# A helical minibinder against an Alteromonadaceae phosphate ABC transporter substrate-binding protein

The starting design is a 63-residue minibinder that lays two helices across a phosphate ABC transporter substrate-binding protein from Alteromonadaceae. All structures and binding effects described here are computed, and none is measured.

Target sequence: MLQLTLLKTMILMGGLSFTTLAISSELVLVVHKDNPTSMLSRSQVIDLYMGKYVAFPDGSKAVPVDIENDLVIRTKFYDSLVGMSLARVNAYWSKVKFSGRARPPTQQKDEKAILAFVKQTENAIAYIHESSVTDDVKVVYRFYE

Starting design: DDRAARIAAVERIYVALYKAIFRAQVDVLERSPGSPDGDALFDRLYDMDDELHRAKEAWYRSQ

This is the structural model for those sequences.
């Protein structure tokens, strides 16, 4: 009786420790599950998100997506991708957009809106937490490789 | 395999160059806000980045 209660307590505490270690997941880039792109390199993701070449490797036009309402995710993404703060990324785009050279990524409110948009848009690419991946999307890039 | 290692090494170089160009572009905006000379330098850096992209694509096709 007492030994079984201690075992249940150890399993519960062990489970809590495991779940707390998995709170934060890395960001991944996803496309529609039927998009023919299987993987991208970091330089190709930079090309898409910094407006240098906004197309998939097969030459089809891409629609890169930014997150609007989660500054934590957006900050992490641009720091990981190009080592820049959001303020500096916004300054870059203000100048590039004004000159007419390129358009910044399309904004979606949150990960739920991103997943819905990617599901409806075969040429979309977006970043989300790996833990948010569903069967409707396909991972094409992982930052921790 | 040697090909995969070569591609990964060159990829790291292109990423470092892209980041350096983006940093320089924003440094120009911060140091020379609204100046015609600053704007011209920003645009030249943008054109260098486009040339880097083309060179990268040509190199990858040759592998």
């Amino acid at each position: 009786m007492l030994q079984l209660t201690l075992l249940k307590t150890m399993i519960l505490m062990g489970g809590l420790s495991f779940t707390t270690l998995a709170i934060s997941s890395e960001l991944v880039l996803v496309v529609h599950k039927d998009n023919p792109t299987s993987m991208l390199s970091r330089s190709q993701v930079i090309d898409l998100y910094m407006g240098k070449y906004v197309a998939f490797p097969d030459g089809s036009k891409a629609v890169p997506v930014d997150i609007e309402n989660d500054l934590v995710i957006r900050t992490k993404f641009y720091d990981s991708l190009v080592g820049m703060s959001l303020a500096r990324v916004n300054a870059y785009w203000s100048k590039v957009k004004f000159s007419g050279r390129a358009r910044p990524p399309t904004q979606q409110k949150d990960e739920k809106a991103i997943l819905a948009f990617v599901k409806q848009t075969e040429n979309a690419i977006a970043y989300i937490h790996e833990s948010s991946v569903t069967d409707d999307v396909k991972v094409v890039y992982r930052f921790y490789e | 395999d040697d090909r995969a290692a070569r591609i990964a090494a060159v990829e790291r170089i292109y990423v470092a160059l892209y980041k350096a160009i983006f940093r320089a572009q924003v440094d120009v905006l911060e140091r020379s806000p609204g100046s015609p000379d600053g704007d011209a330098l920003f645009d030249r850096l943008y054109d260098m980045d486009d040339e880097l992209h083309r060179a990268k694509e040509a190199w990858y096709r040759s592998q």

At one end of the interface, binder E11, Y18, H53 and K56 make polar contacts around target S43 and D47. In the middle, binder F22 lies against target I46, M50, V82 and Y92, while binder F42 covers target Y92, K95 and V96. Acidic binder side chains pair with the surrounding target residues K52, R88, K95 and R101. Each mutant is compared with the working design, meaning the best design up to that point.

## The central patch around target Y92

Mutant 1 carries Y18->N, E30->D and F42->W, and its predicted binding outcome against the starting design is a large loss. Binder N18 gives up the hydrogen bond to target D47, which binder Y14 takes over, and the shorter D30 no longer pairs with target R88. The tryptophan keeps target K95 and V96 but loses Y92. Any of these changes could contribute.

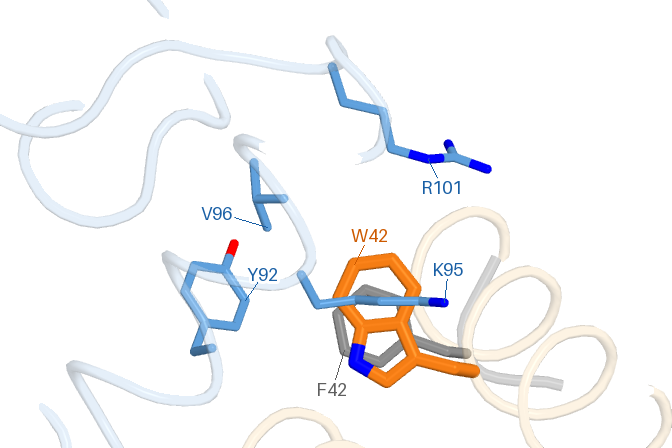
F42->W beside target Y92, K95 and V96, with the old side chain gray, the new one orange and target residues blue. Only one of the repeated predictions is pictured each time, with dashes for its possible hydrogen bonds; a bond that most other predictions lack is treated as absent in the text.

Given F22->W, R23->I and L29->I, predicted binding of mutant 2 drops sharply. The larger ring trades target I46 and K52 for M84 and V89, and binder position 23 loses its backbone hydrogen bond to target R88. Binder I29 keeps the leucine's partners, so a poorer fit around positions 22 and 23 is plausible.

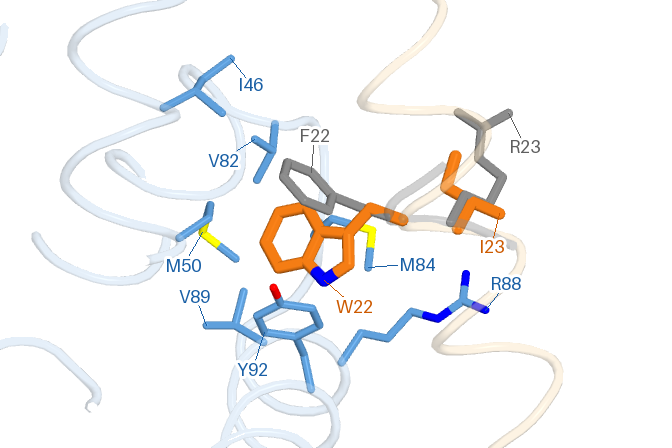
F22->W and R23->I with target M50, M84, R88 and Y92.

Should the binder carry Q25->M, F42->E and Y46->M, as in mutant 3, its affinity is expected to fall steeply. No reliable bound arrangement emerges. Both original rings lie against target V96, and putting a carboxylate on that nonpolar surface may be costly.

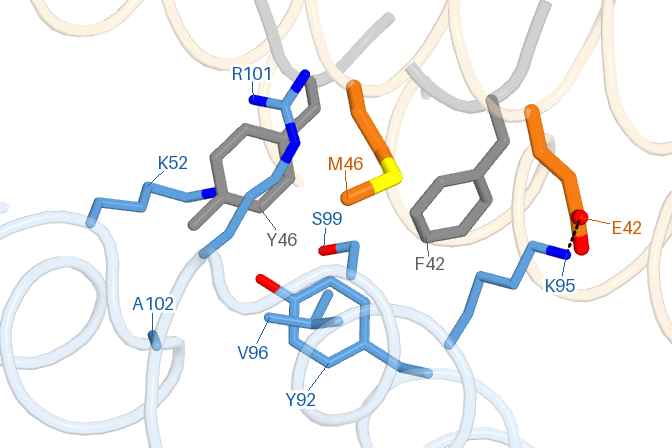
Y46->M and F42->E with target K52, Y92, V96 and R101.

For mutant 4, with V15->Y, L29->W and K56->N, the computed outcome is a large loss. The binder cannot be placed with confidence, so its new contacts are unknown. Bulky rings may crowd the sites of binder V15, by target I46, and binder L29, by target A91, while asparagine cannot reproduce the lysine's salt bridge to target D47.

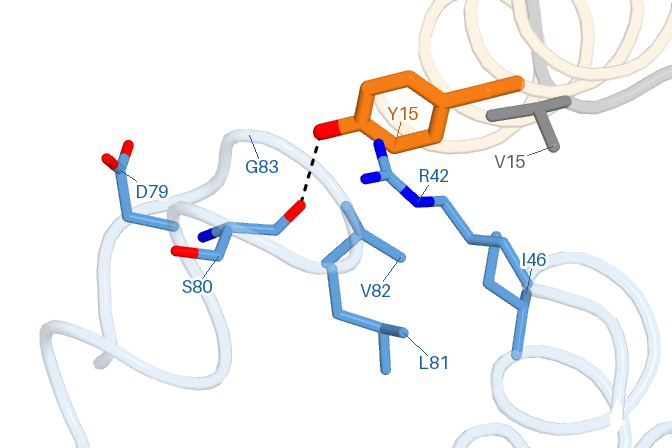
V15->Y with target R42, I46 and V82.

With V26->S and D43->F, modelled binding of mutant 5 rises. The serine keeps only target R88, where the valine also touched target M84 and Y92. The phenylalanine exchanges a salt bridge to target R101 for packing against target K95, S99 and R101, and binder Q25 settles against target Y92. Lysine and arginine have nonpolar stems that can support a ring, which may explain the gain, although neither replacement is tested alone. Both enter the working design.

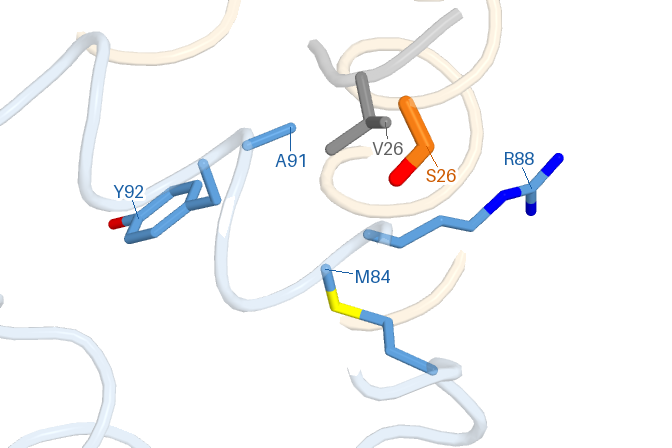
V26->S with target M84, R88, A91 and Y92.

If the binder takes E30->D, Y46->P and D47->R (mutant 6), its predicted affinity falls far below that of the working design. The model finds no dependable complex. Proline probably disturbs the second helix, and the new arginine would bring positive charge close to target R101.

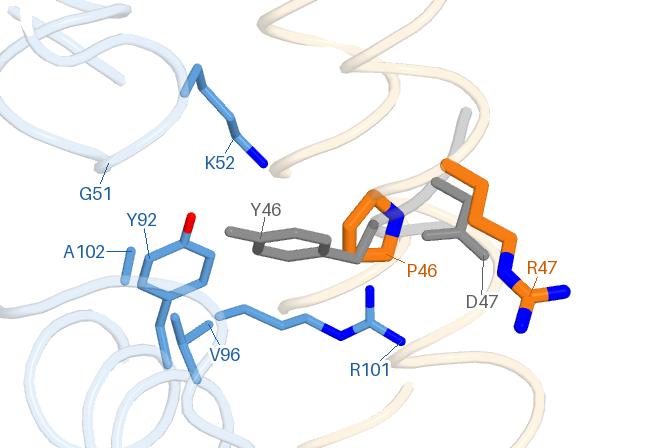
Y46->P and D47->R with target K52, V96 and R101.

The predicted outcome for E11->D, F22->L and Y46->L in mutant 7 is a gain over the working design. Binder D11 preserves the hydrogen bonds to target S41 and S43 and to the nearby backbone. Binder L22 releases target I46 but retains M50, V82, M84 and Y92, so this hydrophobic patch does not appear to need a ring. Binder L46 keeps only target R101, and binder D50 moves its salt bridge from target K52 to R101. The contacts do not readily explain the gain. All three replacements are carried forward.

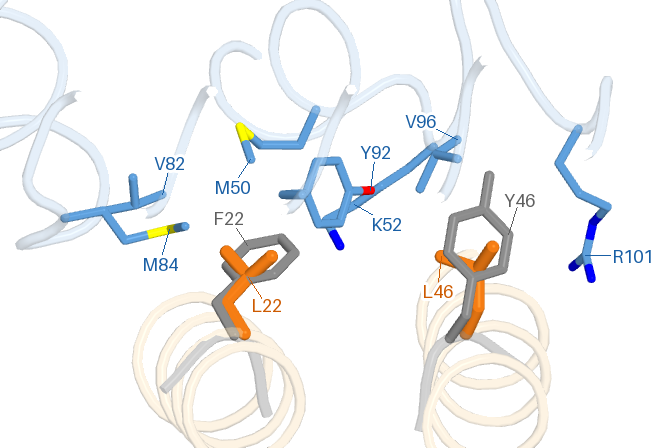
F22->L and Y46->L with target M50, V82, Y92 and R101.

## The polar end at target S43 and D47, and the flanking helices

Given F42->M, K56->R and Y60->H, computed binding of mutant 8 drops steeply, and its position on the target is uncertain. Methionine removes the flat ring from target Y92 and V96. Arginine preserves the charge of binder K56 but may not match its geometry between target S43 and D47. Binder Y60 has only glancing contacts to lose.

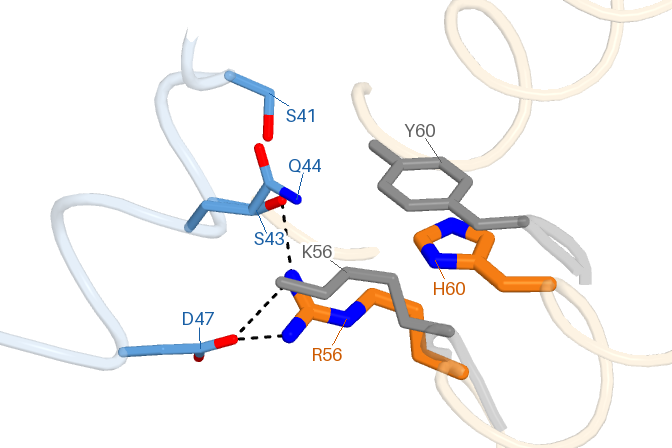
K56->R and Y60->H with target S41, S43, Q44 and D47.

Should the binder carry D11->W, L29->I and H53->F (mutant 9), its affinity is predicted to fall greatly. There is no trustworthy structure to inspect. Tryptophan cannot accept the hydrogen bonds that binder D11 receives around target S43, and phenylalanine cannot replace the histidine's bond to target D47, so a weakened polar end is a likely cause.

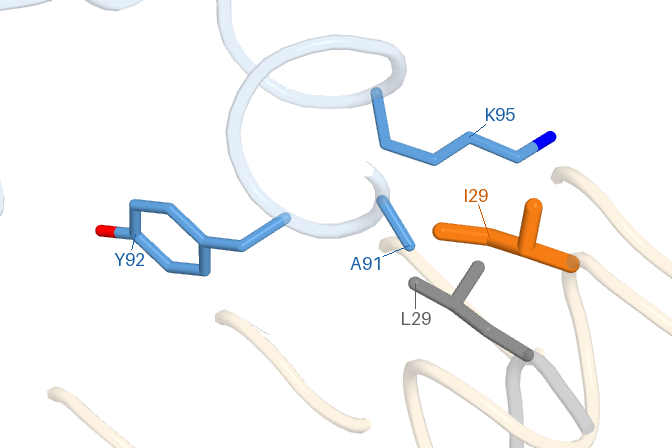
L29->I with target A91, Y92 and K95.

For V15->F, E30->A and L46->S in mutant 10, the modelled result is a large loss, with no well-defined complex. Alanine removes a salt bridge to target R88, and serine offers target R101 less surface than leucine. A ring at binder position 15 again accompanies a loss, suggesting limited room there.

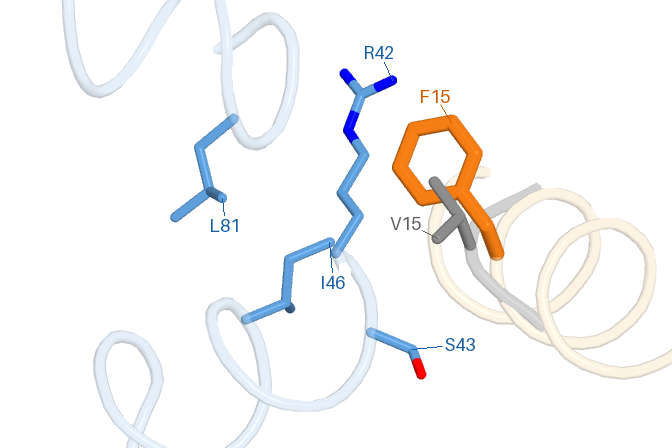
V15->F with target R42, S43 and I46.

With Y18->F, L29->A and D50->N, predicted binding of mutant 11 drops sharply. Lacking the hydroxyl, binder F18 loses the bond to target D47 and reaches target M50 and V82. Binder A29 no longer touches target A91, and the neutral N50 forfeits the salt bridge to target R101. These effects cannot be separated here.

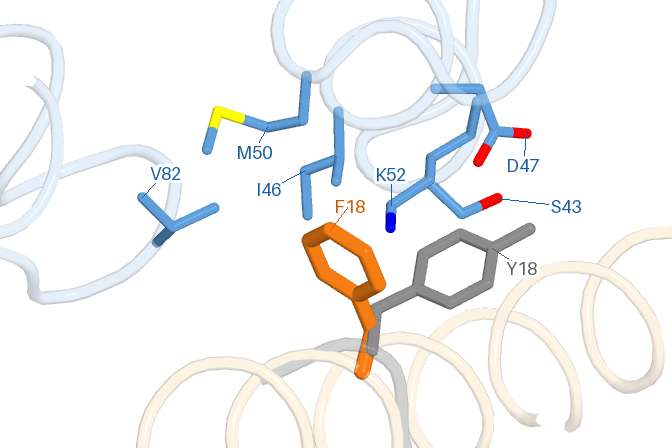
Y18->F with target I46, D47, M50 and K52.

If the binder takes Y18->K, D39->E and D49->N (mutant 12), its computed affinity falls a long way. Binder K18 forms a salt bridge with target D47, and binder E39 maintains the one with target K95. However, binder N49 leaves target K52, and binder D11 loses its hydrogen bonds to the target backbone. The new charge pair apparently does not offset the other changes.

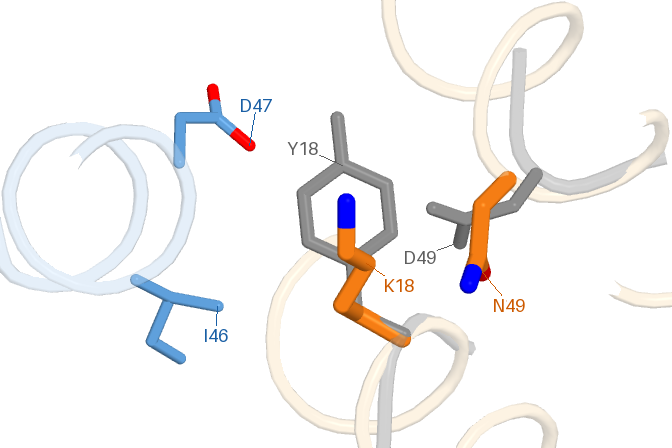
Y18->K and D49->N with target I46 and D47, the old binder laid onto the new pose.

## The basic rim at target R88, K95 and R101

The predicted outcome for mutant 13, with E30->K, F43->L and L46->V, is a large loss. Reversing the charge at binder position 30 ends its pairing with target R88. Binder L43 touches target S99 and R101 but not K95, while binder V46 still meets target R101. Lost charge complementarity is a reasonable, though unisolated, explanation.

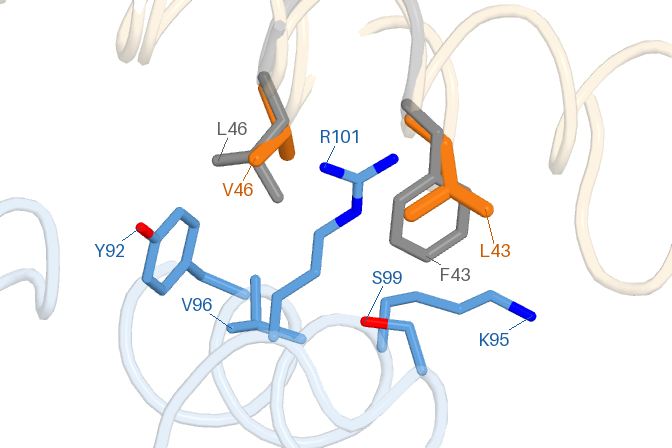
F43->L and L46->V with target K95, S99 and R101.

Given F42->L and D47->E, modelled binding of mutant 14 drops steeply, and no convincing pose remains. Both replacements are conservative, but leucine may cover target Y92, K95 and V96 less well than a ring, and the longer acid may pair less well with target R101.

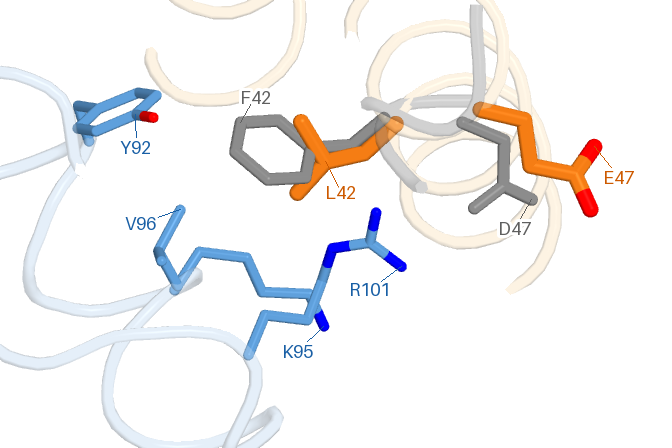
F42->L and D47->E with target Y92, K95, V96 and R101.

Should the binder carry Q25->D, L29->I and L46->A (mutant 15), its affinity is expected to fall greatly. Binder position 25 still only grazes target Y92, and the alanine still touches target R101. Binder I29 and F43 both lose target K95, however, and binder D27 loses its salt bridge to target R88, suggesting a looser fit along this rim.

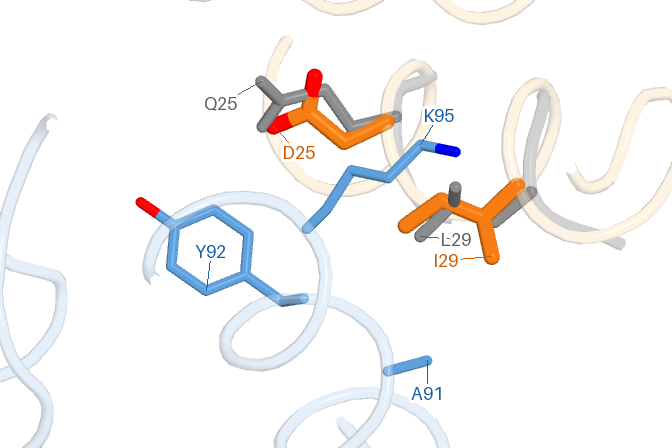
L29->I and Q25->D with target A91, Y92 and K95.

## The surface around target M50 and K52

For R3->K, Y18->F and D49->S in mutant 16, the computed outcome against the working design is a gain. Binder F18 rests on target I46, M50 and K52, while binder Y14 takes over the hydrogen bond to target D47. Binder S49 holds target K52 by a hydrogen bond in place of a salt bridge, and position 3 makes no lasting contact before or after. Dividing packing and hydrogen bonding between two rings may help. Mutant 11 also has F18, so its loss probably reflects the accompanying replacements. All three replacements join the working design.

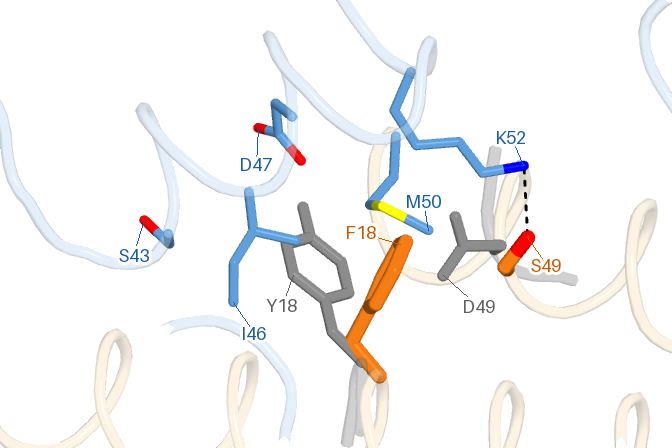
Y18->F and D49->S with target I46, D47, M50 and K52.

With L22->H, E30->D and L46->Y, predicted binding of mutant 17 drops sharply. The restored tyrosine regains target K52, and binder D30 still pairs with target R88. The histidine loses target V82 and puts a polar ring in a hydrophobic patch, while binder Y14 loses its bond to target D47. These costs may outweigh the added packing.

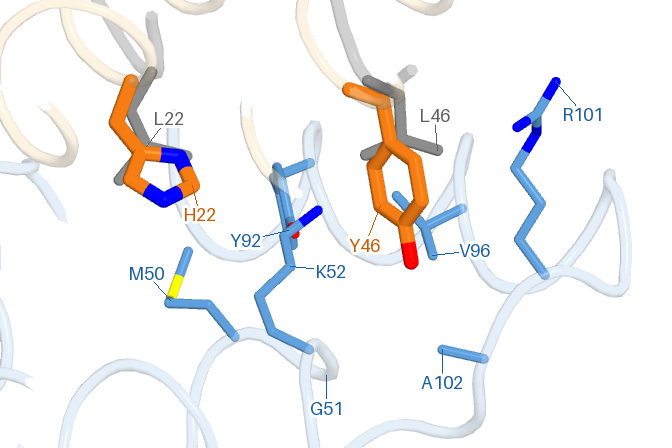
L46->Y and L22->H with target M50, K52, Y92 and R101.

If the binder takes D27->E, H53->N and K56->G (mutant 18), its predicted affinity falls. Binder E27 still pairs with target R88, and binder N53 keeps the bond to target D47 but leaves target K52 and Y53. Glycine removes the lysine's links to target S43 and D47, and binder Y14 loses the same partners. A thinner polar network, together with glycine's low helix propensity, could account for the result.

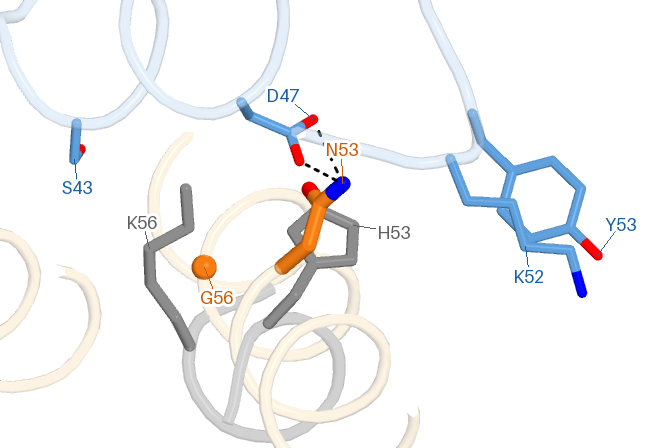
H53->N and K56->G with target S43, D47, K52 and Y53.

## The whole interface

The best design overall is mutant 16, which carries R3->K, E11->D, Y18->F, F22->L, V26->S, D43->F, Y46->L and D49->S. It is predicted to bind far better than the starting design, and its interface is modelled with confidence.

Final design: DDKAARIAAVDRIYVALFKAILRAQSDVLERSPGSPDGDALFFRLLDMSDELHRAKEAWYRSQ

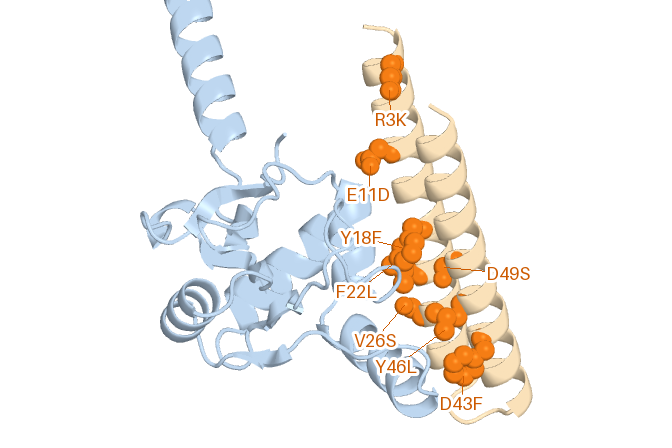
The final complex, with the target pale blue, the binder pale orange and side chains that differ from the start as orange spheres.

Because replacements always come in groups, preferences at single positions are inferences. The predictions favor a nonpolar center, with binder V15, F18 and L22 over target I46, M50 and V82, and binder L29, F42, F43 and L46 along the target stretch from A91 to R101. Around it they favor acids: binder D27 and E30 for target R88, binder D39 for target K95, and binder D47 and D50 for target R101. They also favor hydrogen-bonding side chains, namely binder D11, Y14, H53 and K56 around target S43 and D47, and binder S49 at target K52.

On the binder, the predictions argue against large rings at positions 11 and 15, tryptophan or histidine at 22, and proline or very small residues at 46. They also argue against replacing L29, F42 or K56, and against removing the negative charges that face the target's arginines.